# Side-chain swaps in a minibinder against a SWIM-type domain-containing protein

This site asks a binder to cover scattered greasy side chains while also satisfying the charged and hydrogen-bonding groups between them. It lies on a SWIM-type domain-containing protein from Agaricomycetes, and takes in leucine-bearing helices, strands that expose a tyrosine and an arginine, and loops of mixed polarity.

Target sequence, possibly one domain of the protein: MTDDFLQKLRHIFPDTLIIAALDLVDRERVIKLQSSWGRTFFEVLGSTGSYTVHPLLPSATPVYCNCPSFTVSVLLSEDLLMCKHVLAVHVAQRLERCSERKIALEDLPSVVARQSNIFLAA

Starting binder, 67 residues with two helices: NSREIRREAIFIVKRFQALQQALLEYLLEQLKGKSPEEQEKAVKEFDEKKDALIAAFIEQPRAIRRQ

Predicted structure:
Amino acid sequence: MTDDFLQKLRHIFPDTLIIAALDLVDRERVIKLQSSWGRTFFEVLGSTGSYTVHPLLPSATPVYCNCPSFTVSVLLSEDLLMCKHVLAVHVAQRLERCSERKIALEDLPSVVARQSNIFLAA
Amino acid sequence: NSREIRREAIFIVKRFQALQQALLEYLLEQLKGKSPEEQEKAVKEFDEKKDALIAAFIEQPRAIRRQ
Repeated sequence: MTDDFLQKLRHIFPDTLIIAALDLVDRERVIKLQSSWGRTFFEVLGSTGSYTVHPLLPSATPVYCNCPSFTVSVLLSEDLLMCKHVLAVHVAQRLERCSERKIALEDLPSVVARQSNIFLAA
Repeated sequence: NSREIRREAIFIVKRFQALQQALLEYLLEQLKGKSPEEQEKAVKEFDEKKDALIAAFIEQPRAIRRQ
């Protein structure tokens, strides 16, 4: 990864977003979850909890994060192109800095329940 | 304004969570008493339905704006 990539990010995203995403990557907070049935998810560990990033969705916008910023700022107000969690996933993948874990079938109900209970904070 | 956006966000997320919960409950029923092969098939179908549900949620604001 080069400084050229980081400078290109600065043309697209606010500096505060980039700093937050890089902090997540540097602290190894991005976990790539590999399922036994072929699906990949990402968990991003924050200070107060974790959020899930879903890649490769059948949508024009093929990525979703269940964090409040994604719903408010990306989907509704469109103030951001992506939340810090989605950006951190892209950066971590490019830098090969994801921690990898496998999800077995018996883990799926708890994983989905965790993903489903996150909703927008005021 | 930000207050209206936050209210709309809460509303659409609450509905989305209810749909996700229903889909999860359906999966849990489909896994009971099944062979490993049958469970794997149920998970793949669930996974496709979950992706479609998420995609619909993402596209909801865009569809409204394009009408």

All structures here are computed, and every statement about binding is a prediction from a modeled interface, with nothing measured. Each round applies its swaps to the working design, meaning the best one so far. Target residues are marked as such, and all others belong to the binder.

1. The interface after E8Q/F16N is predicted to be far less stable than that of the starting design. In helix 1, F16 rests against target Y64, whereas the small, polar N16 finds no lasting partner. Q8 only grazes target L76, where E8 packs, and I12 leaves that leucine too. Losing the aromatic contact is a likely cause, though the swaps are not tested separately.

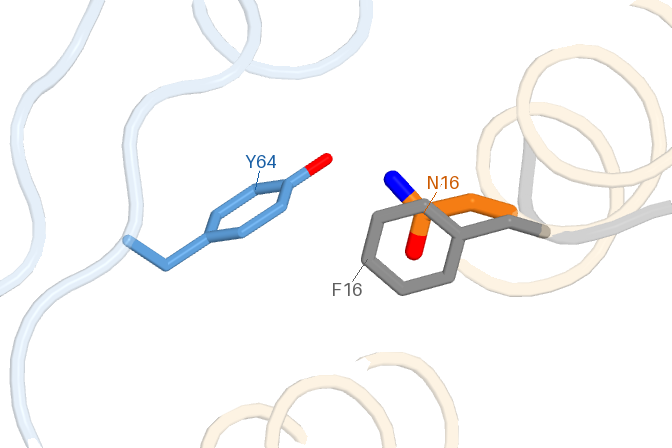
F16N beside target Y64, with the old side chain in gray, the new one in orange and the target in blue. Each close-up shows one of several predicted models, with close polar atoms joined by dashes; the description keeps to bonds found in a majority of the models.

2. After V13F/E59D, the binder is expected to hold the target far more loosely than the working design does. V13 sits against target T71, but the bulkier F13 settles nowhere, and helix 1 loses contacts with target L76 and S77 even as A9 reaches that leucine. In helix 2, the shorter D59 keeps the hydrogen bond to target S59 but misses the backbone of target A60.

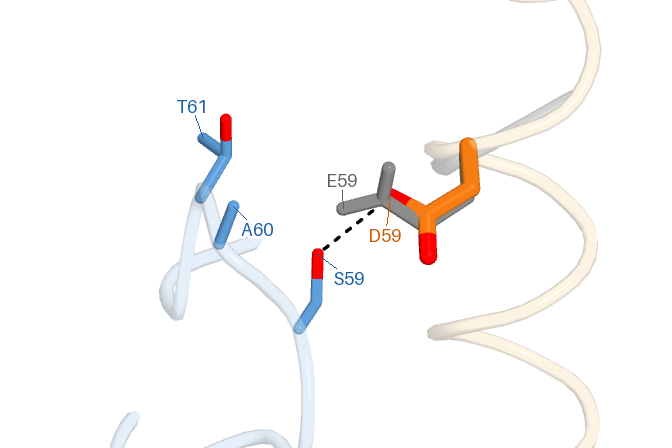
E59D with target S59, A60 and T61.

3. The E8R/A55L variant is computed to bind worse than the working design. R8 still lies against target L76, and L55 adds target L57 to alanine's contact with target P58. However, E59 loses its hydrogen bonds to the same loop, and Q20 leaves target S116. The leucine may crowd the loop and so cost more than it adds.

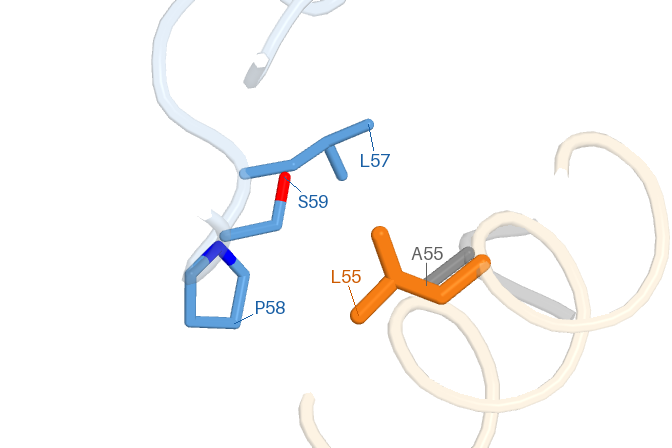
A55L with target L57, P58 and S59.

4. The Q20T/I58S variant is predicted to bind much less tightly than the working design. Beforehand, Q20 touches target S116 and I58 lies against target Y64. The variant cannot be placed reliably on the target, so its contacts are unknown. Replacing isoleucine with a small hydroxyl side chain plausibly strips nonpolar cover from the tyrosine.

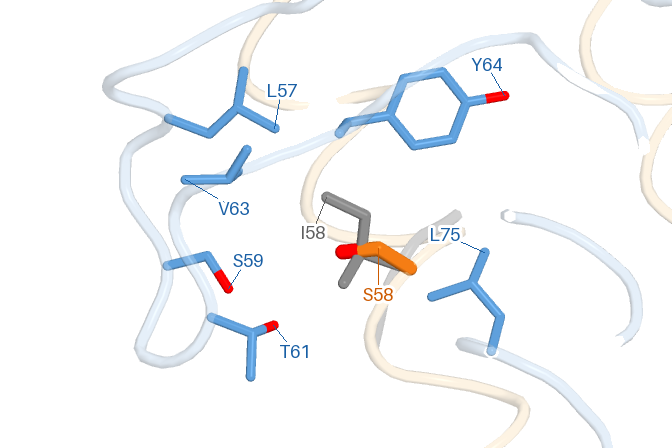
I58S among target L57, T61, Y64 and L75.

5. With Q20G/D47Y introduced, predicted affinity falls. Y47 gives up aspartate's salt bridge to target R39, instead contacting target W37, F41 and L108 and hydrogen bonding to target Q115. G20 loses target S116, and helix 1 shifts its contacts around target L76. The added packing may not repay the lost charge pair, or glycine may weaken the helix.

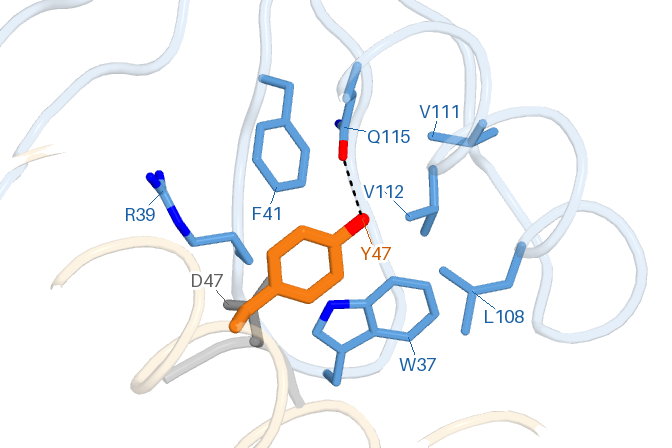
D47Y with target W37, R39, F41, L108 and Q115.

6. The modeled interface after E59W/R65L is far less stable. E59 normally hydrogen bonds to target S59 and A60, while R65 pairs with target E78 and bonds to the backbone of target L75 and L76. No trustworthy arrangement emerges for the variant, but neither hydrophobic replacement is equipped to reproduce that polar network.

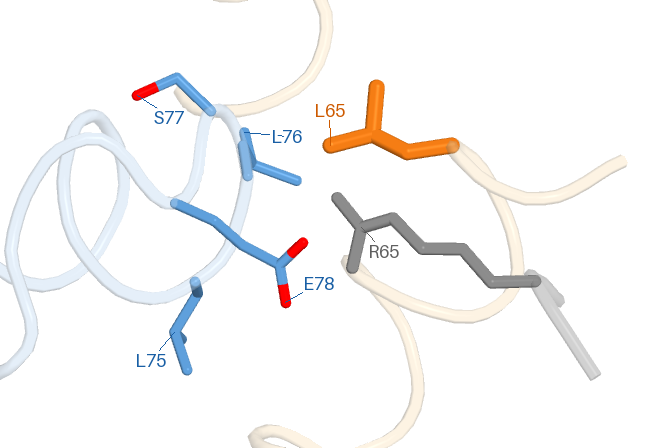
R65L, laid onto the earlier design's pose, with target L75, L76, S77 and E78.

7. The interface after Q17E/E59N is predicted to be less stable. E17 gains a hydrogen bond to the backbone of target I118, which Q17 only brushes. N59 loses glutamate's bonds to target S59 and A60, and E8 leaves target L76. These losses seem to outweigh the new bond.

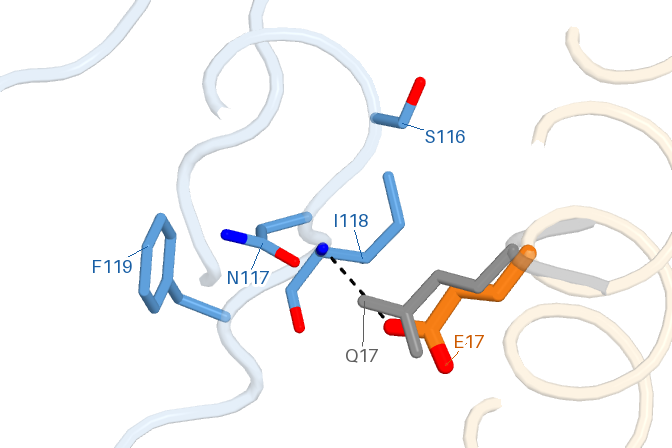
Q17E with target S116, N117, I118 and F119.

8. After I5K/Q17E, the modeled binder holds on more loosely than the working design. I5 nestles against target V72, L76 and S77, while the charged K5 makes no persistent contact. E8 and I12 also leave target L76, and E59 loses its bond to target A60. Although E17 now rests on target I118, the start of helix 1 appears less well anchored.

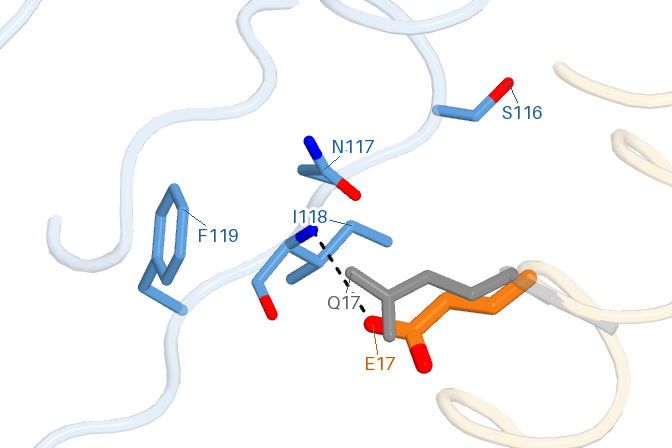
Q17E beside the target stretch from S116 to F119.

9. The F16N/I58A variant is computed to bind far worse than the working design. F16 and I58 meet target Y64 from different helices, and with both reduced the binder has no dependable placement. Together with rounds 1 and 4, this suggests that covering the tyrosine with large nonpolar groups matters.

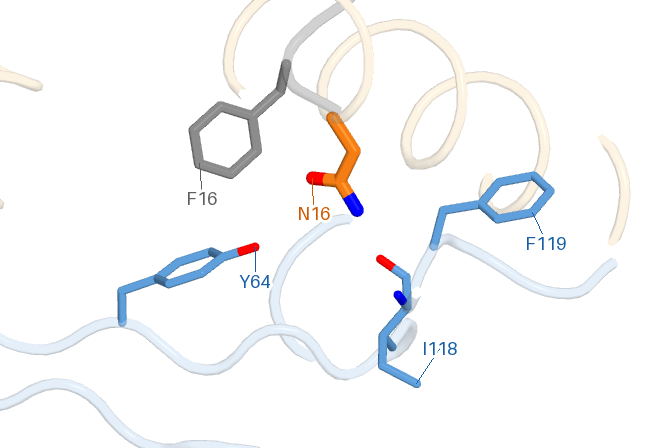
F16N, laid onto the earlier design's pose, with target Y64, I118 and F119.

10. The L24I/R62K variant is expected to bind less tightly than the working design. Both conservative swaps keep their contacts, I24 with target V112 and K62 through a hydrogen bond to target T61. Elsewhere, I5 and E8 lose target L76 while A9 gains it. The contacts at the swapped positions do not explain the decline.

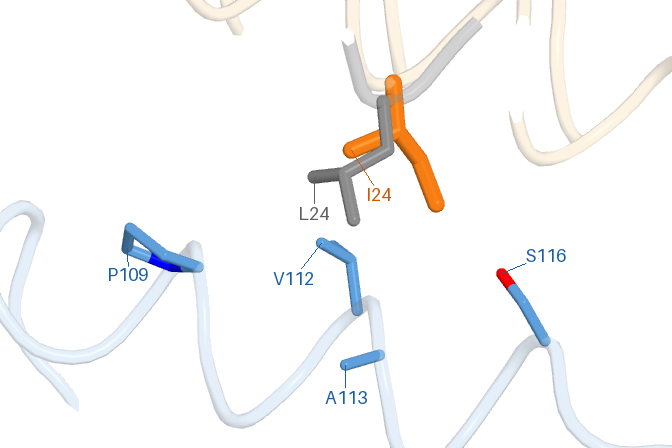
L24I with target P109, V112, A113 and S116.

11. With K44M/K50E introduced, computed affinity drops. M44 loses lysine's contact with target W37. E50 forms a salt bridge with target R39, abandoning K50's packing against target V112 and its hydrogen bond to target Q115. Bonds to target S59 and T61 also disappear. Since D47 and D51 already pair with that arginine, another acid may concentrate too much negative charge.

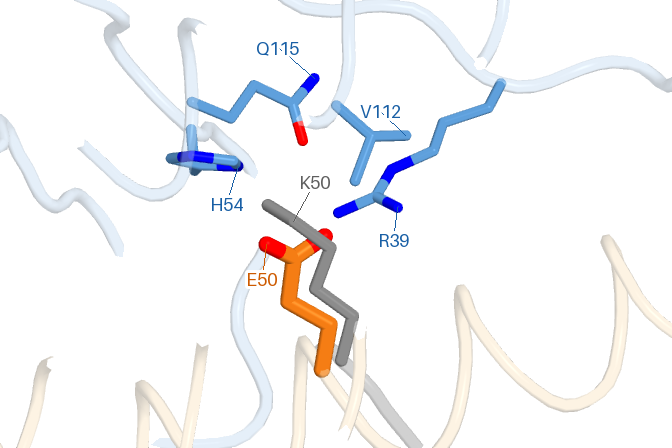
K50E with target R39, H54, V112 and Q115.

12. Predicted affinity following V13T/Q17E is essentially unchanged, and the starting sequence remains the working design. T13 keeps only a glancing contact with target T71, E17 skims target S116 much as glutamine does, and L27 leaves target L108. Threonine is close to valine in shape, which may make it easier to accommodate than the phenylalanine of round 2.

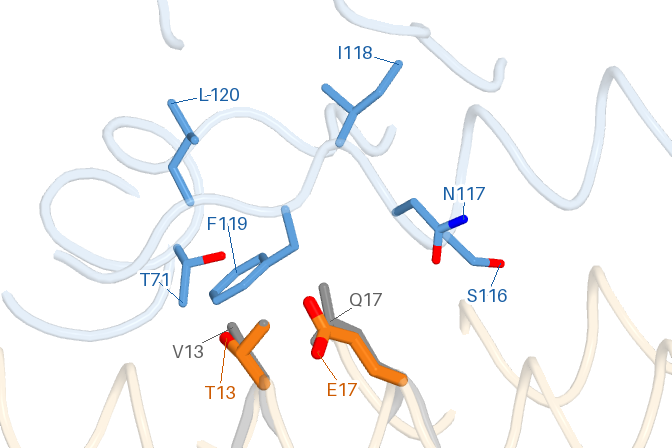
V13T/Q17E with target T71 and S116 through L120.

13. The interface after Q21K/V43A is predicted to be more stable, and this variant becomes the working design. Neither residue at position 21 holds a contact at this stage. A43, in helix 2, keeps target W37 but releases target L105 and L108, while L24 gains target P109 and R65 packs against target L76. The smaller side chain may let the helices seat better, although neither swap can be credited alone.

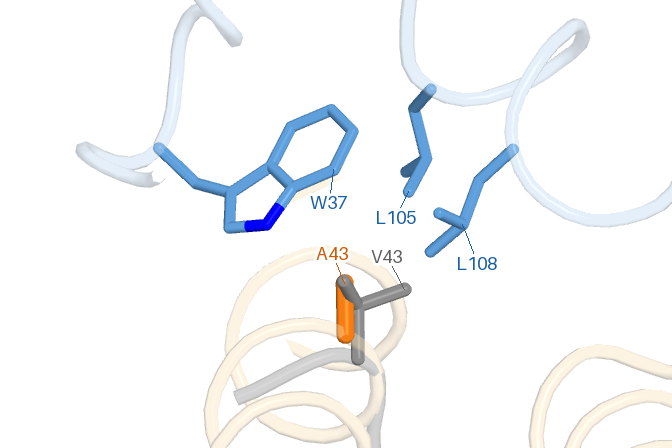
V43A with target W37, L105 and L108.

14. After A55G/F57L, the binder is expected to grip far more loosely than the working design. L57 keeps target Y64 but lacks phenylalanine's contact with target L75. G55 loses target P58, and E59 loses its bond to target S59, though K50 gains one to target Q115. Reduced packing and a flexible glycine within helix 2 could both contribute.

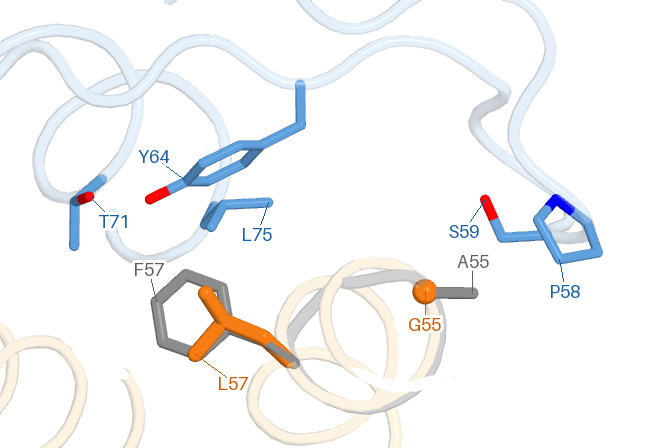
A55G/F57L with target P58, S59, Y64, T71 and L75.

15. The F57V/R62H variant is computed to bind far worse than the working design. Neither new side chain engages the target consistently, so F57's packing against target Y64 and L75 disappears along with R62's hydrogen bond to target T61. P61 and R65 lose packing too. Both replacements are probably too short to reach their partners.

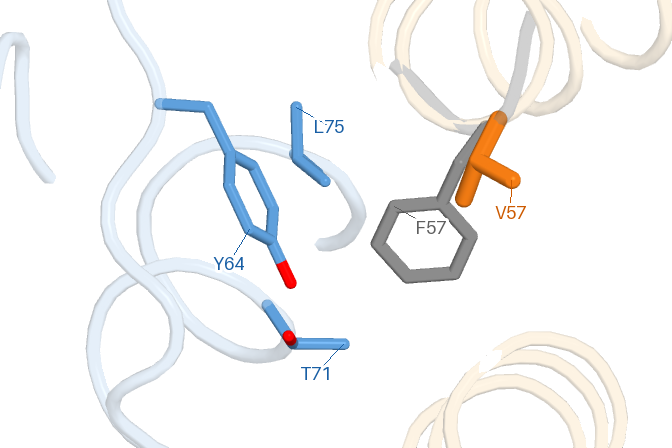
F57V with target Y64, T71 and L75.

16. The F57H/P61I variant is predicted to bind more tightly and becomes the working design. H57 keeps a ring against target Y64 while letting go of target L75, and I61 covers target L75 and L76 as proline does. Nearby, R62 gains target L75 and a salt bridge to target E78, and I64 reaches target L76 as E8 and I12 leave it. Removing proline may regularize the end of helix 2, though its effect is not isolated.

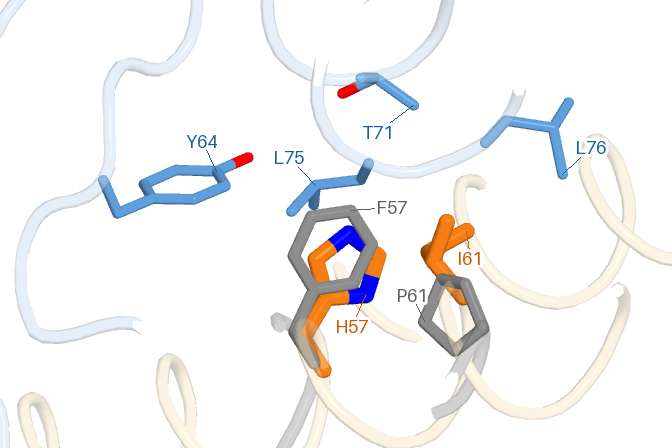
F57H/P61I with target Y64, T71, L75 and L76.

17. With L24F/L27H introduced, modeled affinity falls. F24 retains target P109 and V112 but loses target A113, H27 scarcely reaches leucine's partner, target L108, and L28 leaves target P109. Gains elsewhere, including a bond from R6 to the backbone of target A121, do not compensate. Rings may fit this nonpolar target helix less well than leucines do.

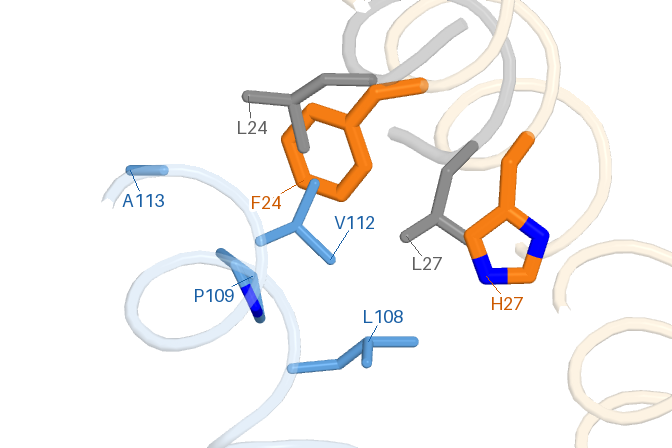
L24F/L27H with target L108, P109, V112 and A113.

18. Computed affinity following Q17E/E59D turns out about the same, so the swaps are not kept. E17 loses glutamine's contact with target I118, Q20 gains target S116, and R65 loses a backbone bond to target L76. E59 only grazes target S59 in this working design, as does D59, so shortening it may cost little here.

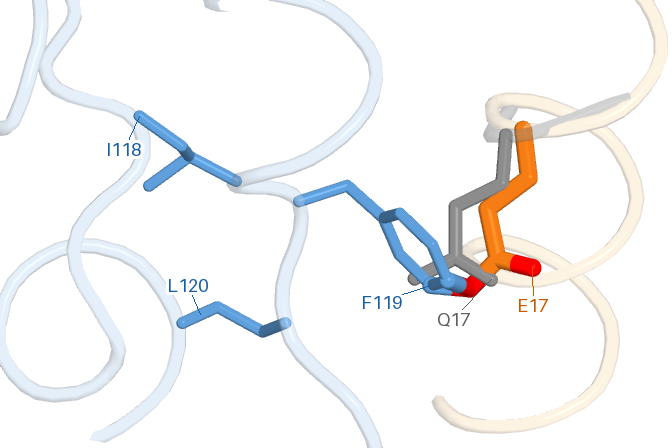
Q17E with target I118, F119 and L120.

19. The interface after I5K/K50Q is predicted to be more stable, and both swaps are kept. Q50 hydrogen bonds to target Q115, which K50 by now only brushes, while K5 largely gives up isoleucine's contact with target L76. Helix 1 gains contacts with target S116, A121 and A122 and sheds some with target L108, P109 and A113. Because I5K also appears in the losing pair of round 8, K50Q is the likelier contributor, but the backgrounds differ and neither swap is tried alone.

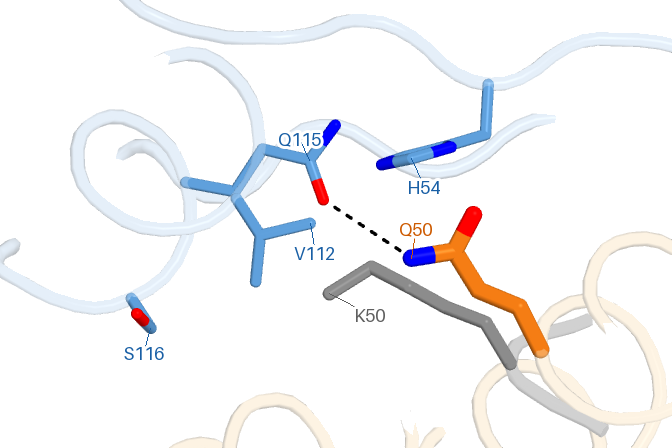
K50Q with target H54, V112, Q115 and S116.

The best design overall carries I5K/Q21K/V43A/K50Q/F57H/P61I. It is predicted to bind far better than the starting binder, and its interface is modeled with confidence.

Final sequence: NSREKRREAIFIVKRFQALQKALLEYLLEQLKGKSPEEQEKAAKEFDEKQDALIAAHIEQIRAIRRQ

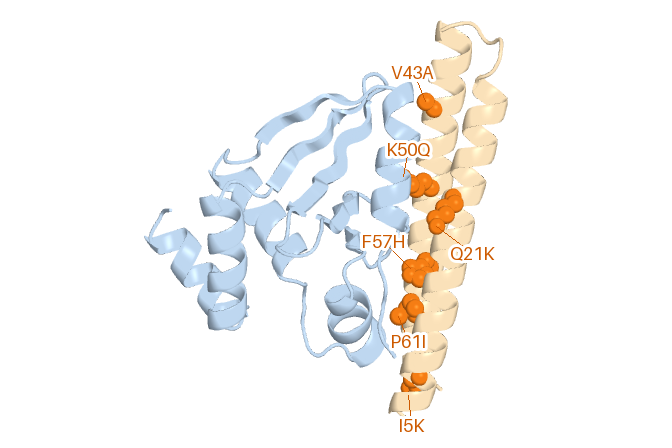
The whole final complex, with the target in pale blue, the binder in pale orange and the side chains that differ from the start as orange spheres.

## What the predictions favor

The predictions favor a largely nonpolar center around target Y64, supplied by F16, I54, I58 and a ring at position 57. Histidine there both packs against the tyrosine and hydrogen bonds to it in the final model. Alongside, I61 and I64 cover the target L75/L76 patch, and L24 covers target L108, P109 and V112. Alanine suits position 43, beside target W37, and position 55, beside target P58.

Around this center, the models favor matched polar partners: acids at 47 and 51 for target R39, arginines at 62 and 65 for target E78, and a neutral amide at 50 for target Q115. In the final complex, R6, Q17 and K21 also hydrogen bond to the target's C-terminal loop, although position 17 appears fairly tolerant.

Since all swaps come in pairs, advice on single positions is inference. The predictions argue against small or polar residues at 16 and 58, aliphatic residues at 57, glycine within the helices, added rings at 13, 24 and 27, an acid at 50, and replacing D47, R62 or R65. A new contact is not enough to raise predicted affinity, and is best judged against what the rest of the interface loses.